Interviewer: What is the target, and where does the binder sit?

Designer: It is a CheW-like domain-containing protein from a Gammaproteobacteria bacterium. The site is mostly loops, with parts of strands and a helix, and a 65-residue minibinder lays two helices against it. Every structure and effect on binding here comes from computation rather than experiment.

Interviewer: The target sequence is: MNNQSENWLNPEDALSRFATPQLDAFDNDTSLHTEETQLYGFSIGHIGFLIAQNTFSEIVKNVSIYPVPNTKNWMRGLINLRGNLVPVYDLSLLLGYSKEKTRDTNLLILGKDSISVGILINRLPKHCNIAEWDIISDIPEHLSSLEAYVIKAYSSDEKIWLELNHSEYFKSIKEQIAL

The starting binder, our first parent, is: NIEEARKEIKEFIKDYKKEAEKVYKELKKDGLTPEEIRAIMSFRYEIFKKALKKLIEKLKKKLKQ

Backbone model:
Amino acid sequence: MNNQSENWLNPEDALSRFATPQLDAFDNDTSLHTEETQLYGFSIGHIGFLIAQNTFSEIVKNVSIYPVPNTKNWMRGLINLRGNLVPVYDLSLLLGYSKEKTRDTNLLILGKDSISVGILINRLPKHCNIAEWDIISDIPEHLSSLEAYVIKAYSSDEKIWLELNHSEYFKSIKEQIAL
Amino acid sequence: NIEEARKEIKEFIKDYKKEAEKVYKELKKDGLTPEEIRAIMSFRYEIFKKALKKLIEKLKKKLKQ
Repeated sequence: MNNQSENWLNPEDALSRFATPQLDAFDNDTSLHTEETQLYGFSIGHIGFLIAQNTFSEIVKNVSIYPVPNTKNWMRGLINLRGNLVPVYDLSLLLGYSKEKTRDTNLLILGKDSISVGILINRLPKHCNIAEWDIISDIPEHLSSLEAYVIKAYSSDEKIWLELNHSEYFKSIKEQIAL
Repeated sequence: NIEEARKEIKEFIKDYKKEAEKVYKELKKDGLTPEEIRAIMSFRYEIFKKALKKLIEKLKKKLKQ
């Protein structure tokens, strides 16, 4: 296994449906500090986001998103995911980026059951080994709305990566959905 | 001015009801269960109530002028 799990299904087979467990690290025999050095990450614009090891995540496609009027433009709507109502957010818009083309848009689900949220992403999440990344304390001003929810921030290859308390962050933006 | 405010509120509610009926039919066509439909419609209704409340407060503020 990643072990690279083949949890990412080919879209032509219909719906994507799999869980992505945390996989063995590249350096399985490293120090006591290898816990949470192997995380999945995704990008929104030029910012990376790390998915905490204990967070369930999956990619879904070909679901109907039901719009809700009188909501912020970053509130894309609701989906029914296996009987659960899941809000879908355009995190790029929420952070103030503009997105000119929406080819190959995927829906990343974070969390499980009734506490799940959906995030529109362009590229699939990938495995990140953060052991060698530099920890940083300064968050760009345009991301100040995230600052209260950042567990740790990293710099790697001229890119900022944020490990968020996603539960608390998305709980807070749920209160902001209405216009 | 008070009559125009009442007309605006009435139209806002009418538009919501028309759209809600349309969405309800779409959800049934998509095969959602009654429980799933209820959840979606309830979420939409809660957002609508907040929007209606804001509209009413806005119009009350104009009438005080």

Each variant is compared with its parent, the best design so far. What is the verdict on p.Glu19Val with p.Ala51Asn: tighter, looser or the same?

Designer: In the parent, Glu19 on the first helix touches target Pro69, and Ala51 on the second touches target Asn70. Predicted binding is looser. No reliable pose emerges, so I cannot describe new contacts or say which mutation is responsible.

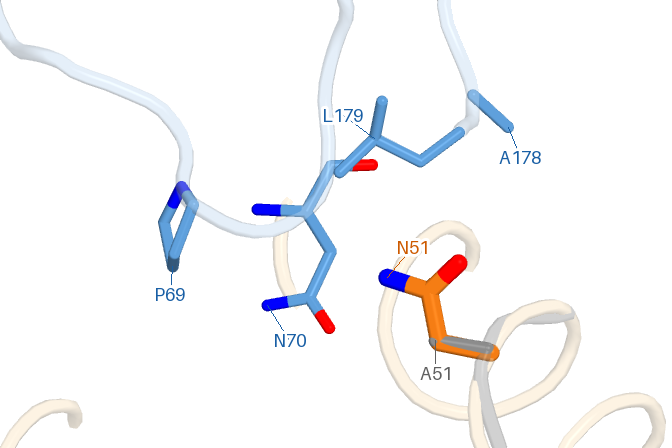
The p.Ala51Asn mutation overlaid on the parent's pose, with the old side chain gray, the new one orange, and target Pro69, Asn70, Ala178 and Leu179 blue. In every panel, a dashed line is a polar contact in that particular model; some don't hold up in repeat predictions, and the text doesn't count them.

Interviewer: Is the variant with p.Leu32Phe and p.Ile47Val a stronger or weaker binder than the parent?

Designer: Leu32, in the binder's connecting loop, rests on target Tyr66, while second-helix Ile47 meets target Val68, Asn70, Thr71 and Ala178. The variant is predicted to be weaker. Its placement is uncertain. Valine may underfill the space, or phenylalanine may crowd the loop.

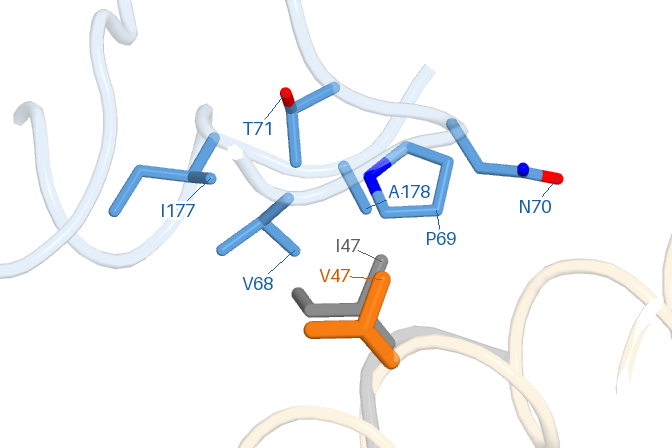
The p.Ile47Val mutation on the parent's pose, near target Val68, Asn70, Thr71 and Ala178.

Interviewer: Briefly, what do p.Phe43Lys and p.Ala51Leu do to binding?

Designer: On the binder's second helix, Phe43 lies against target Val68, Met75 and Leu78, and Ala51 against target Asn70. The pair impairs predicted binding. There is no dependable pose, but burying a charged lysine in that greasy patch is a plausible cost.

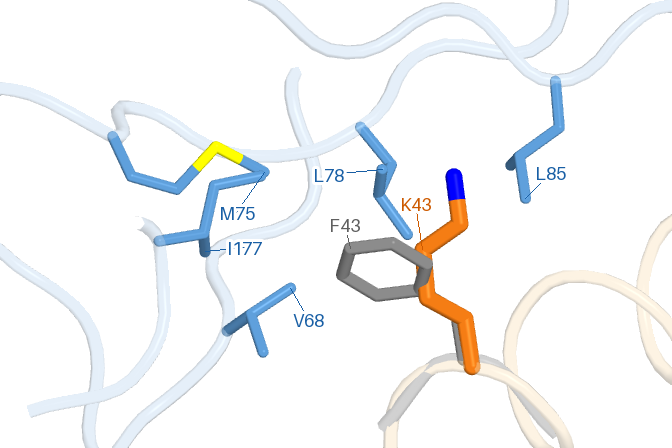
The p.Phe43Lys mutation on the parent's pose, facing target Val68, Met75 and Leu78.

Interviewer: Does binding rise after p.Glu36Asp and p.Ile47Met?

Designer: Glu36, on the binder's second helix, hydrogen-bonds to target Asn80, and Ile47 sits between the target's Val68 loop and Ala178. No, predicted binding falls. The new contacts are unresolved. Aspartate has less reach and methionine is more flexible than isoleucine, and either could matter.

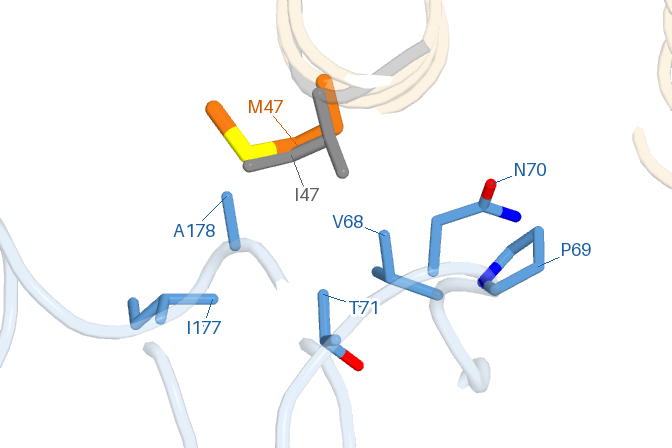
The p.Ile47Met mutation on the parent's pose, beside target Val68, Thr71 and Ala178.

Interviewer: Tighter, looser or unchanged with p.Glu26Tyr and p.Arg44Trp?

Designer: Glu26, on the binder's first helix, has no steady target contact. Arg44, on the second, hydrogen-bonds to the backbone of target Pro67 and touches its neighbours Val68 and Pro69. Looser, by prediction. The variant finds no convincing position. Two large rings may be hard to accommodate, though their effects cannot be separated.

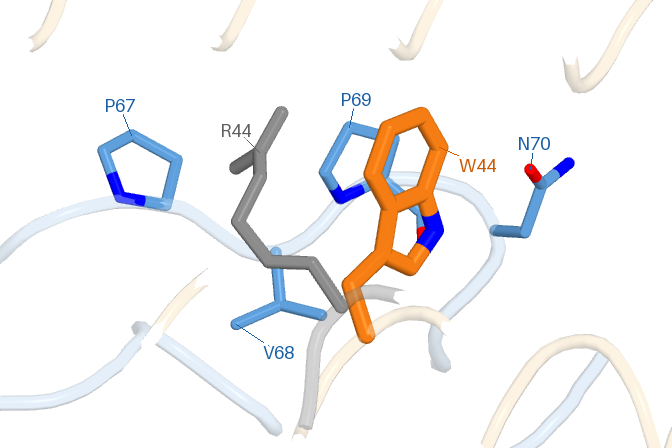
The p.Arg44Trp mutation beside target Pro67, Val68 and Pro69.

Interviewer: Do p.Ile40Glu and p.Phe43Ile make a stronger or weaker binder?

Designer: Ile40, on the binder's second helix, touches target Tyr66 and Leu85, and Phe43 covers the patch around target Leu78. The expected result is a weaker binder. Without a trustworthy pose, I can only infer that adding a charge, removing a ring, or both, suits this nonpolar surface poorly.

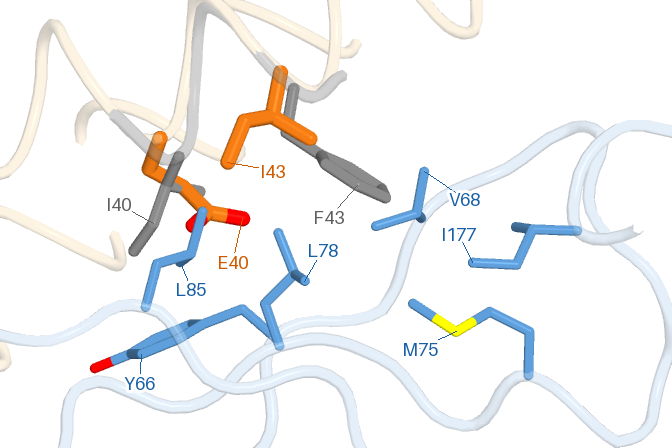
The p.Phe43Ile and p.Ile40Glu mutations on the parent's pose, with target Tyr66, Val68, Leu78 and Leu85.

Interviewer: In brief, how do p.Asp15Asn and p.Phe43Tyr affect binding?

Designer: Asp15, on the binder's first helix, makes no consistent contact, while Phe43 meets target Val68, Met75 and Leu78. Together they impair modelled binding. The pose is uncertain, so contacts don't explain the loss.

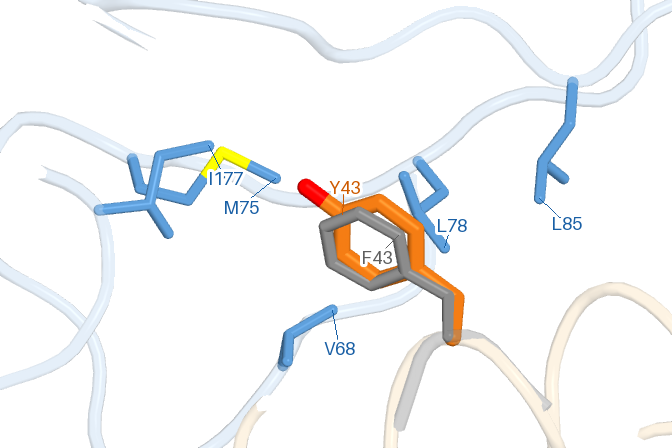
The p.Phe43Tyr mutation among target Val68, Met75 and Leu78.

Interviewer: Does binding go up with p.Ile40Lys alone?

Designer: Binder Ile40 spans target Tyr66 and Leu85. No, computed binding goes down, and no clear pose remains. Variants with either charge at this position have now lost ground, which suggests it needs a hydrophobic side chain, although only lysine is seen in isolation.

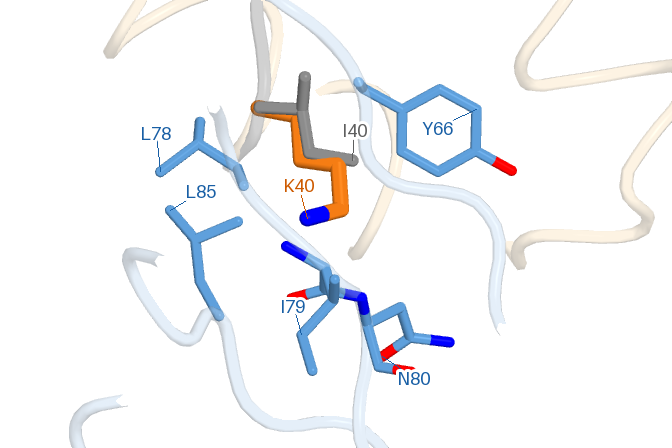
The p.Ile40Lys mutation on the parent's pose, near target Tyr66, Asn80 and Leu85.

Interviewer: What is your verdict on p.Glu36Asp by itself?

Designer: Binder Glu36 both touches and hydrogen-bonds to target Asn80. Binding is predicted to be looser, with no settled placement. Aspartate keeps the charge but is one carbon shorter, so the likely problem is reaching that asparagine.

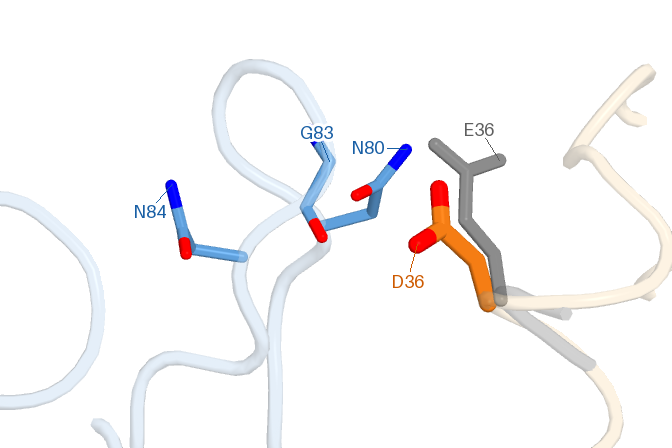
The p.Glu36Asp mutation on the parent's pose, near target Asn80, Gly83 and Asn84.

Interviewer: Is the p.Glu26Met variant stronger or weaker than the parent?

Designer: Binder Glu26 has no lasting partner on the target. The variant is predicted to be far stronger, and it becomes the parent. Met26 lies against target Tyr66, and binder Phe43 gains a contact with target Leu85. A flexible nonpolar side chain probably covers the tyrosine ring in a way that a water-seeking carboxylate does not.

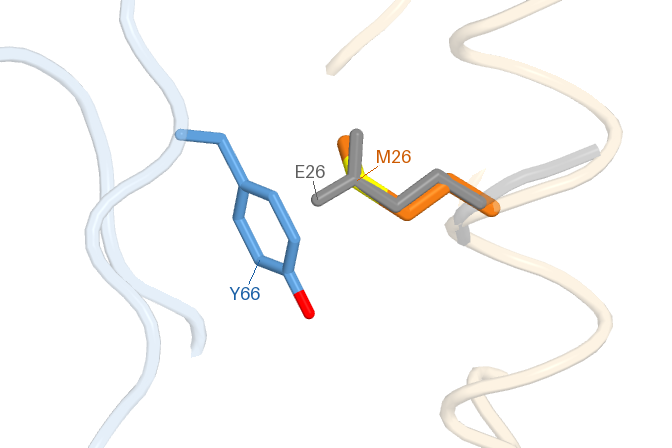
The p.Glu26Met mutation beside target Tyr66.

Interviewer: Briefly, p.Ile47Leu and binding?

Designer: Binder Ile47 contacts target Val68, Asn70, Thr71 and Ala178. The mutation greatly impairs predicted binding. Leucine keeps only Val68 and Ala178, the pose shifts, and binder Phe43 loses target Met75. Leucine is the same size as isoleucine but branches farther from the backbone, so shape seems to matter here.

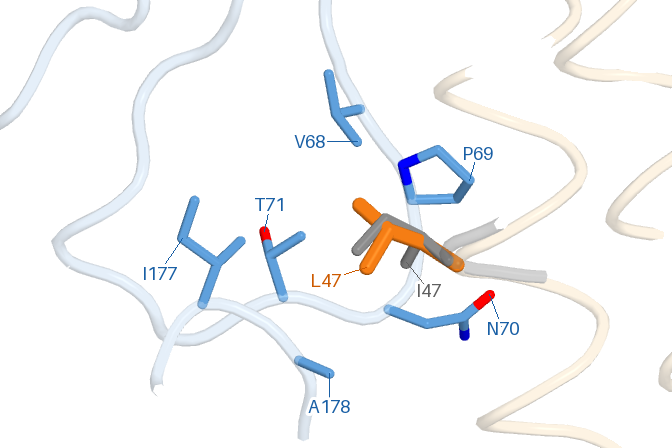
The p.Ile47Leu mutation among target Val68, Asn70, Thr71 and Ala178.

Interviewer: Does binding rise with p.Phe43Tyr and p.Lys54Arg?

Designer: Binder Phe43 now touches target Val68, Met75, Leu78 and Leu85. Lys54, farther along that helix, touches target Leu179 and hydrogen-bonds to its backbone. No, modelled binding falls. Tyrosine keeps all those partners, while arginine stays against Leu179 without the hydrogen bond, making that lost bond a suspect.

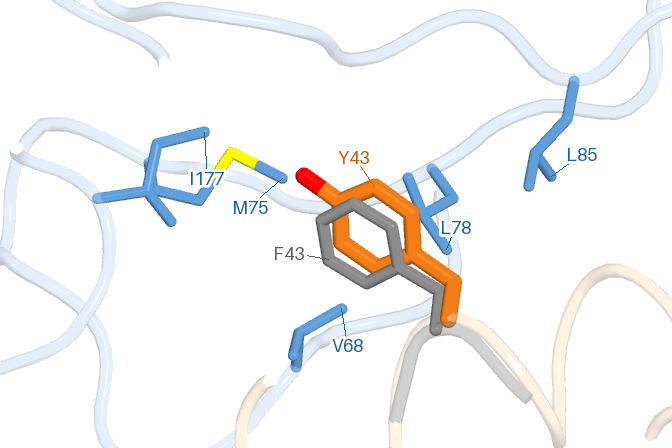
The p.Phe43Tyr mutation with target Val68, Met75, Leu78 and Leu85.

Interviewer: And p.Phe43Tyr alone: tighter, looser or the same?

Designer: Binder Phe43 starts on that same hydrophobic patch. Predicted binding is about the same, so the parent stays. Tyrosine preserves the ring's contacts, and its hydroxyl seems tolerated without adding anything. That points to p.Lys54Arg as the likely cost in the previous pair.

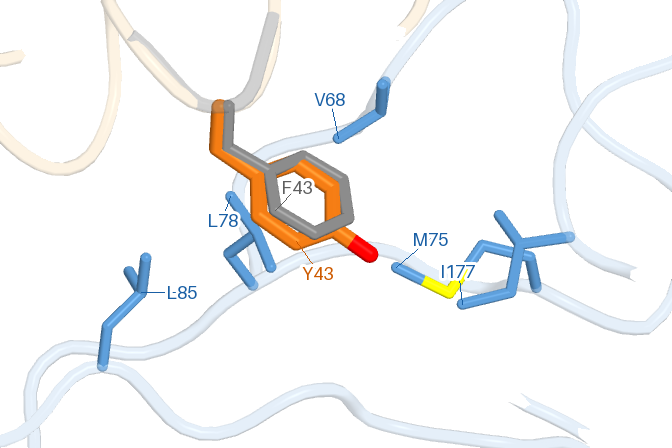
The p.Phe43Tyr mutation facing target Met75, Leu78, Leu85 and Ile177.

Interviewer: Stronger or weaker with p.Phe43Trp and p.Ile47Trp?

Designer: These binder residues sit a helical turn apart, sharing target Val68, with Phe43 also on target Met75 and Ile47 on target Ala178. Far weaker, the prediction says. No credible pose is found, perhaps because two tryptophans overfill the space and hold the helix away.

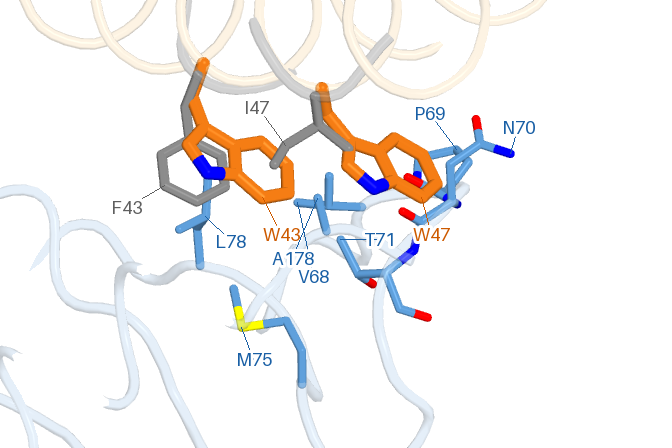
The p.Phe43Trp and p.Ile47Trp mutations on the parent's pose, with target Val68, Thr71, Met75 and Ala178.

Interviewer: What is the short answer on p.Leu32Phe with p.Ile47Ala?

Designer: In this parent, Leu32 only grazes target Tyr66 and Asn80, while Ile47 nestles between the target's Val68 loop and Ala178. The pair severely impairs computed binding and leaves the placement unclear. Alanine could leave a cavity, but both variants carrying Phe32 also change position 47, so the blame cannot be assigned.

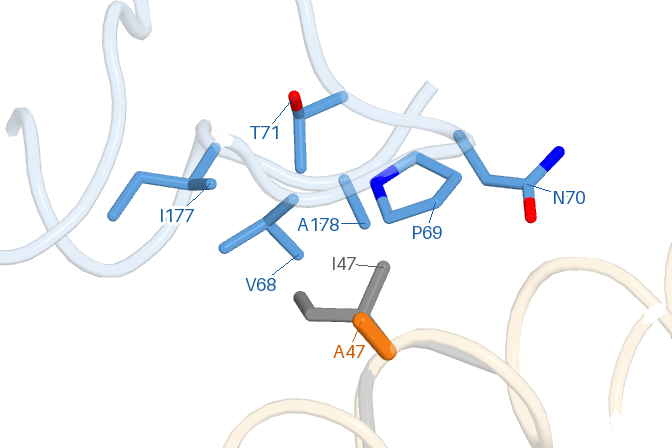
The p.Ile47Ala mutation on the parent's pose, near target Val68, Thr71 and Ala178.

Interviewer: Does binding increase after p.Leu27Ala and p.Arg44Leu?

Designer: Leu27, on the binder's first helix, touches target Tyr66. Binder Arg44 bonds to the backbone of target Pro67 and lies on target Val68 and Pro69. Yes, predicted binding rises, and this becomes the parent. Ala27 still touches Tyr66, and Leu44 keeps Val68 and Pro69 without the hydrogen bond. Binder Tyr16 gains target Pro69 and Asn70, and binder Glu19 picks up Pro69, while binder Ile47 loses Asn70. Smaller side chains may let the first helix settle against this loop, but neither mutation can take the credit alone.

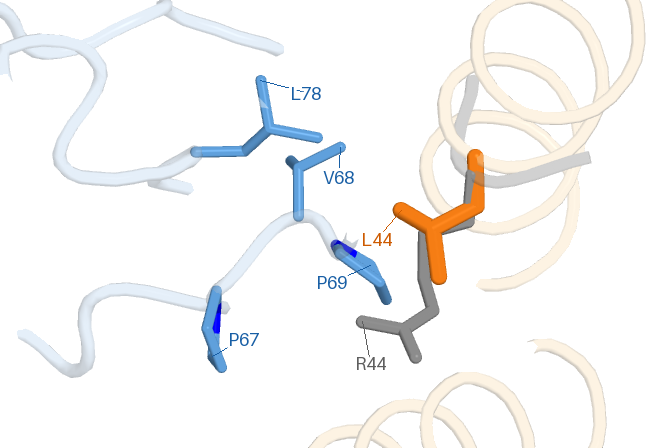
The p.Arg44Leu mutation beside target Pro67, Val68, Pro69 and Leu78.

Interviewer: Give me a verdict on p.Leu44Phe: tighter, looser or the same?

Designer: Binder Leu44 rests on target Val68 and Pro69. Expected binding is about the same, and leucine stays. Phenylalanine keeps both and adds target Pro67. Binder Phe12 and Ala39 gain target Asn70 and Leu85, respectively, but binder Tyr16 and Phe43 lose those same partners, and binder Ile47 loses target Thr71. The gains and losses appear to cancel.

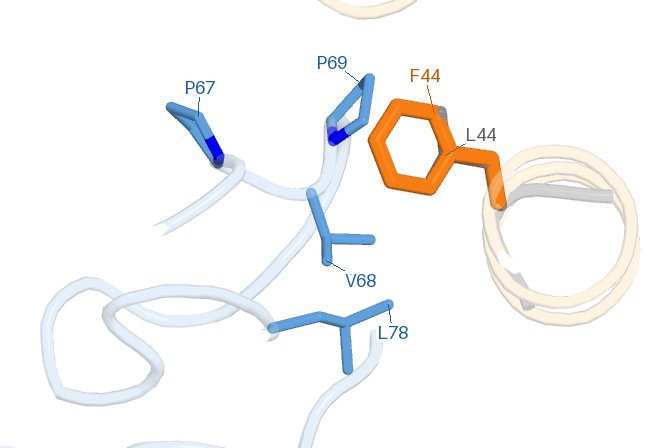
The p.Leu44Phe mutation beside target Pro67, Val68, Pro69 and Leu78.

Interviewer: Which design is best overall?

Designer: The one carrying p.Glu26Met, p.Leu27Ala and p.Arg44Leu. It is predicted to bind far better than the start, with a confidently modelled interface. Its sequence is: NIEEARKEIKEFIKDYKKEAEKVYKMAKKDGLTPEEIRAIMSFLYEIFKKALKKLIEKLKKKLKQ

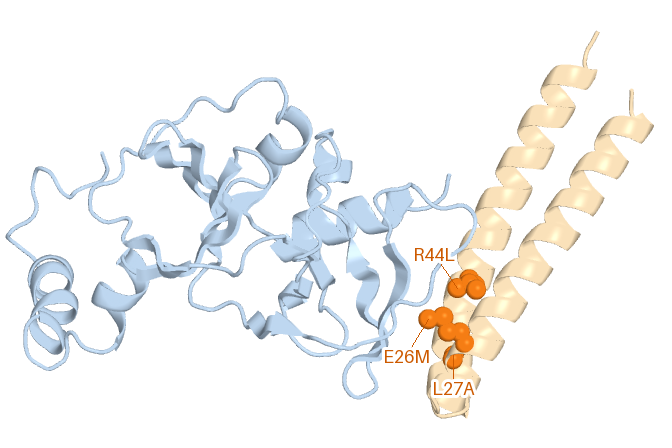
The final complex, with the target pale blue, the binder pale orange, and the side chains changed from the start as orange spheres.

Interviewer: What does this target want from a binder?

Designer: The predictions favor nonpolar cover around target Tyr66, supplied by binder Val23, Met26, Ala27, Leu32 and Ile40, with Met26 the clearest single gain. On the binder's second helix, they favor phenylalanine or tyrosine at 43 for target Val68, Met75, Leu78 and Leu85, and isoleucine's particular shape at 47. Alongside Ala27, leucine or phenylalanine serves at 44 without a hydrogen bond.

Around that core, they favor polar side chains with suitable reach: binder Glu36 for target Asn80, and probably binder Lys54 for the backbone of target Leu179. The final model also has binder Asp30 hydrogen-bonding to target Ser64 and Tyr66, and binder Lys50 forming a salt bridge with target Glu175, though no variant tests those.

They argue against lysine at binder position 40, a shorter acid at 36 and even leucine at 47. Less certainly, since the evidence comes from paired mutations, they discourage glutamate at 40, lysine at 43 and tryptophans at both 43 and 47.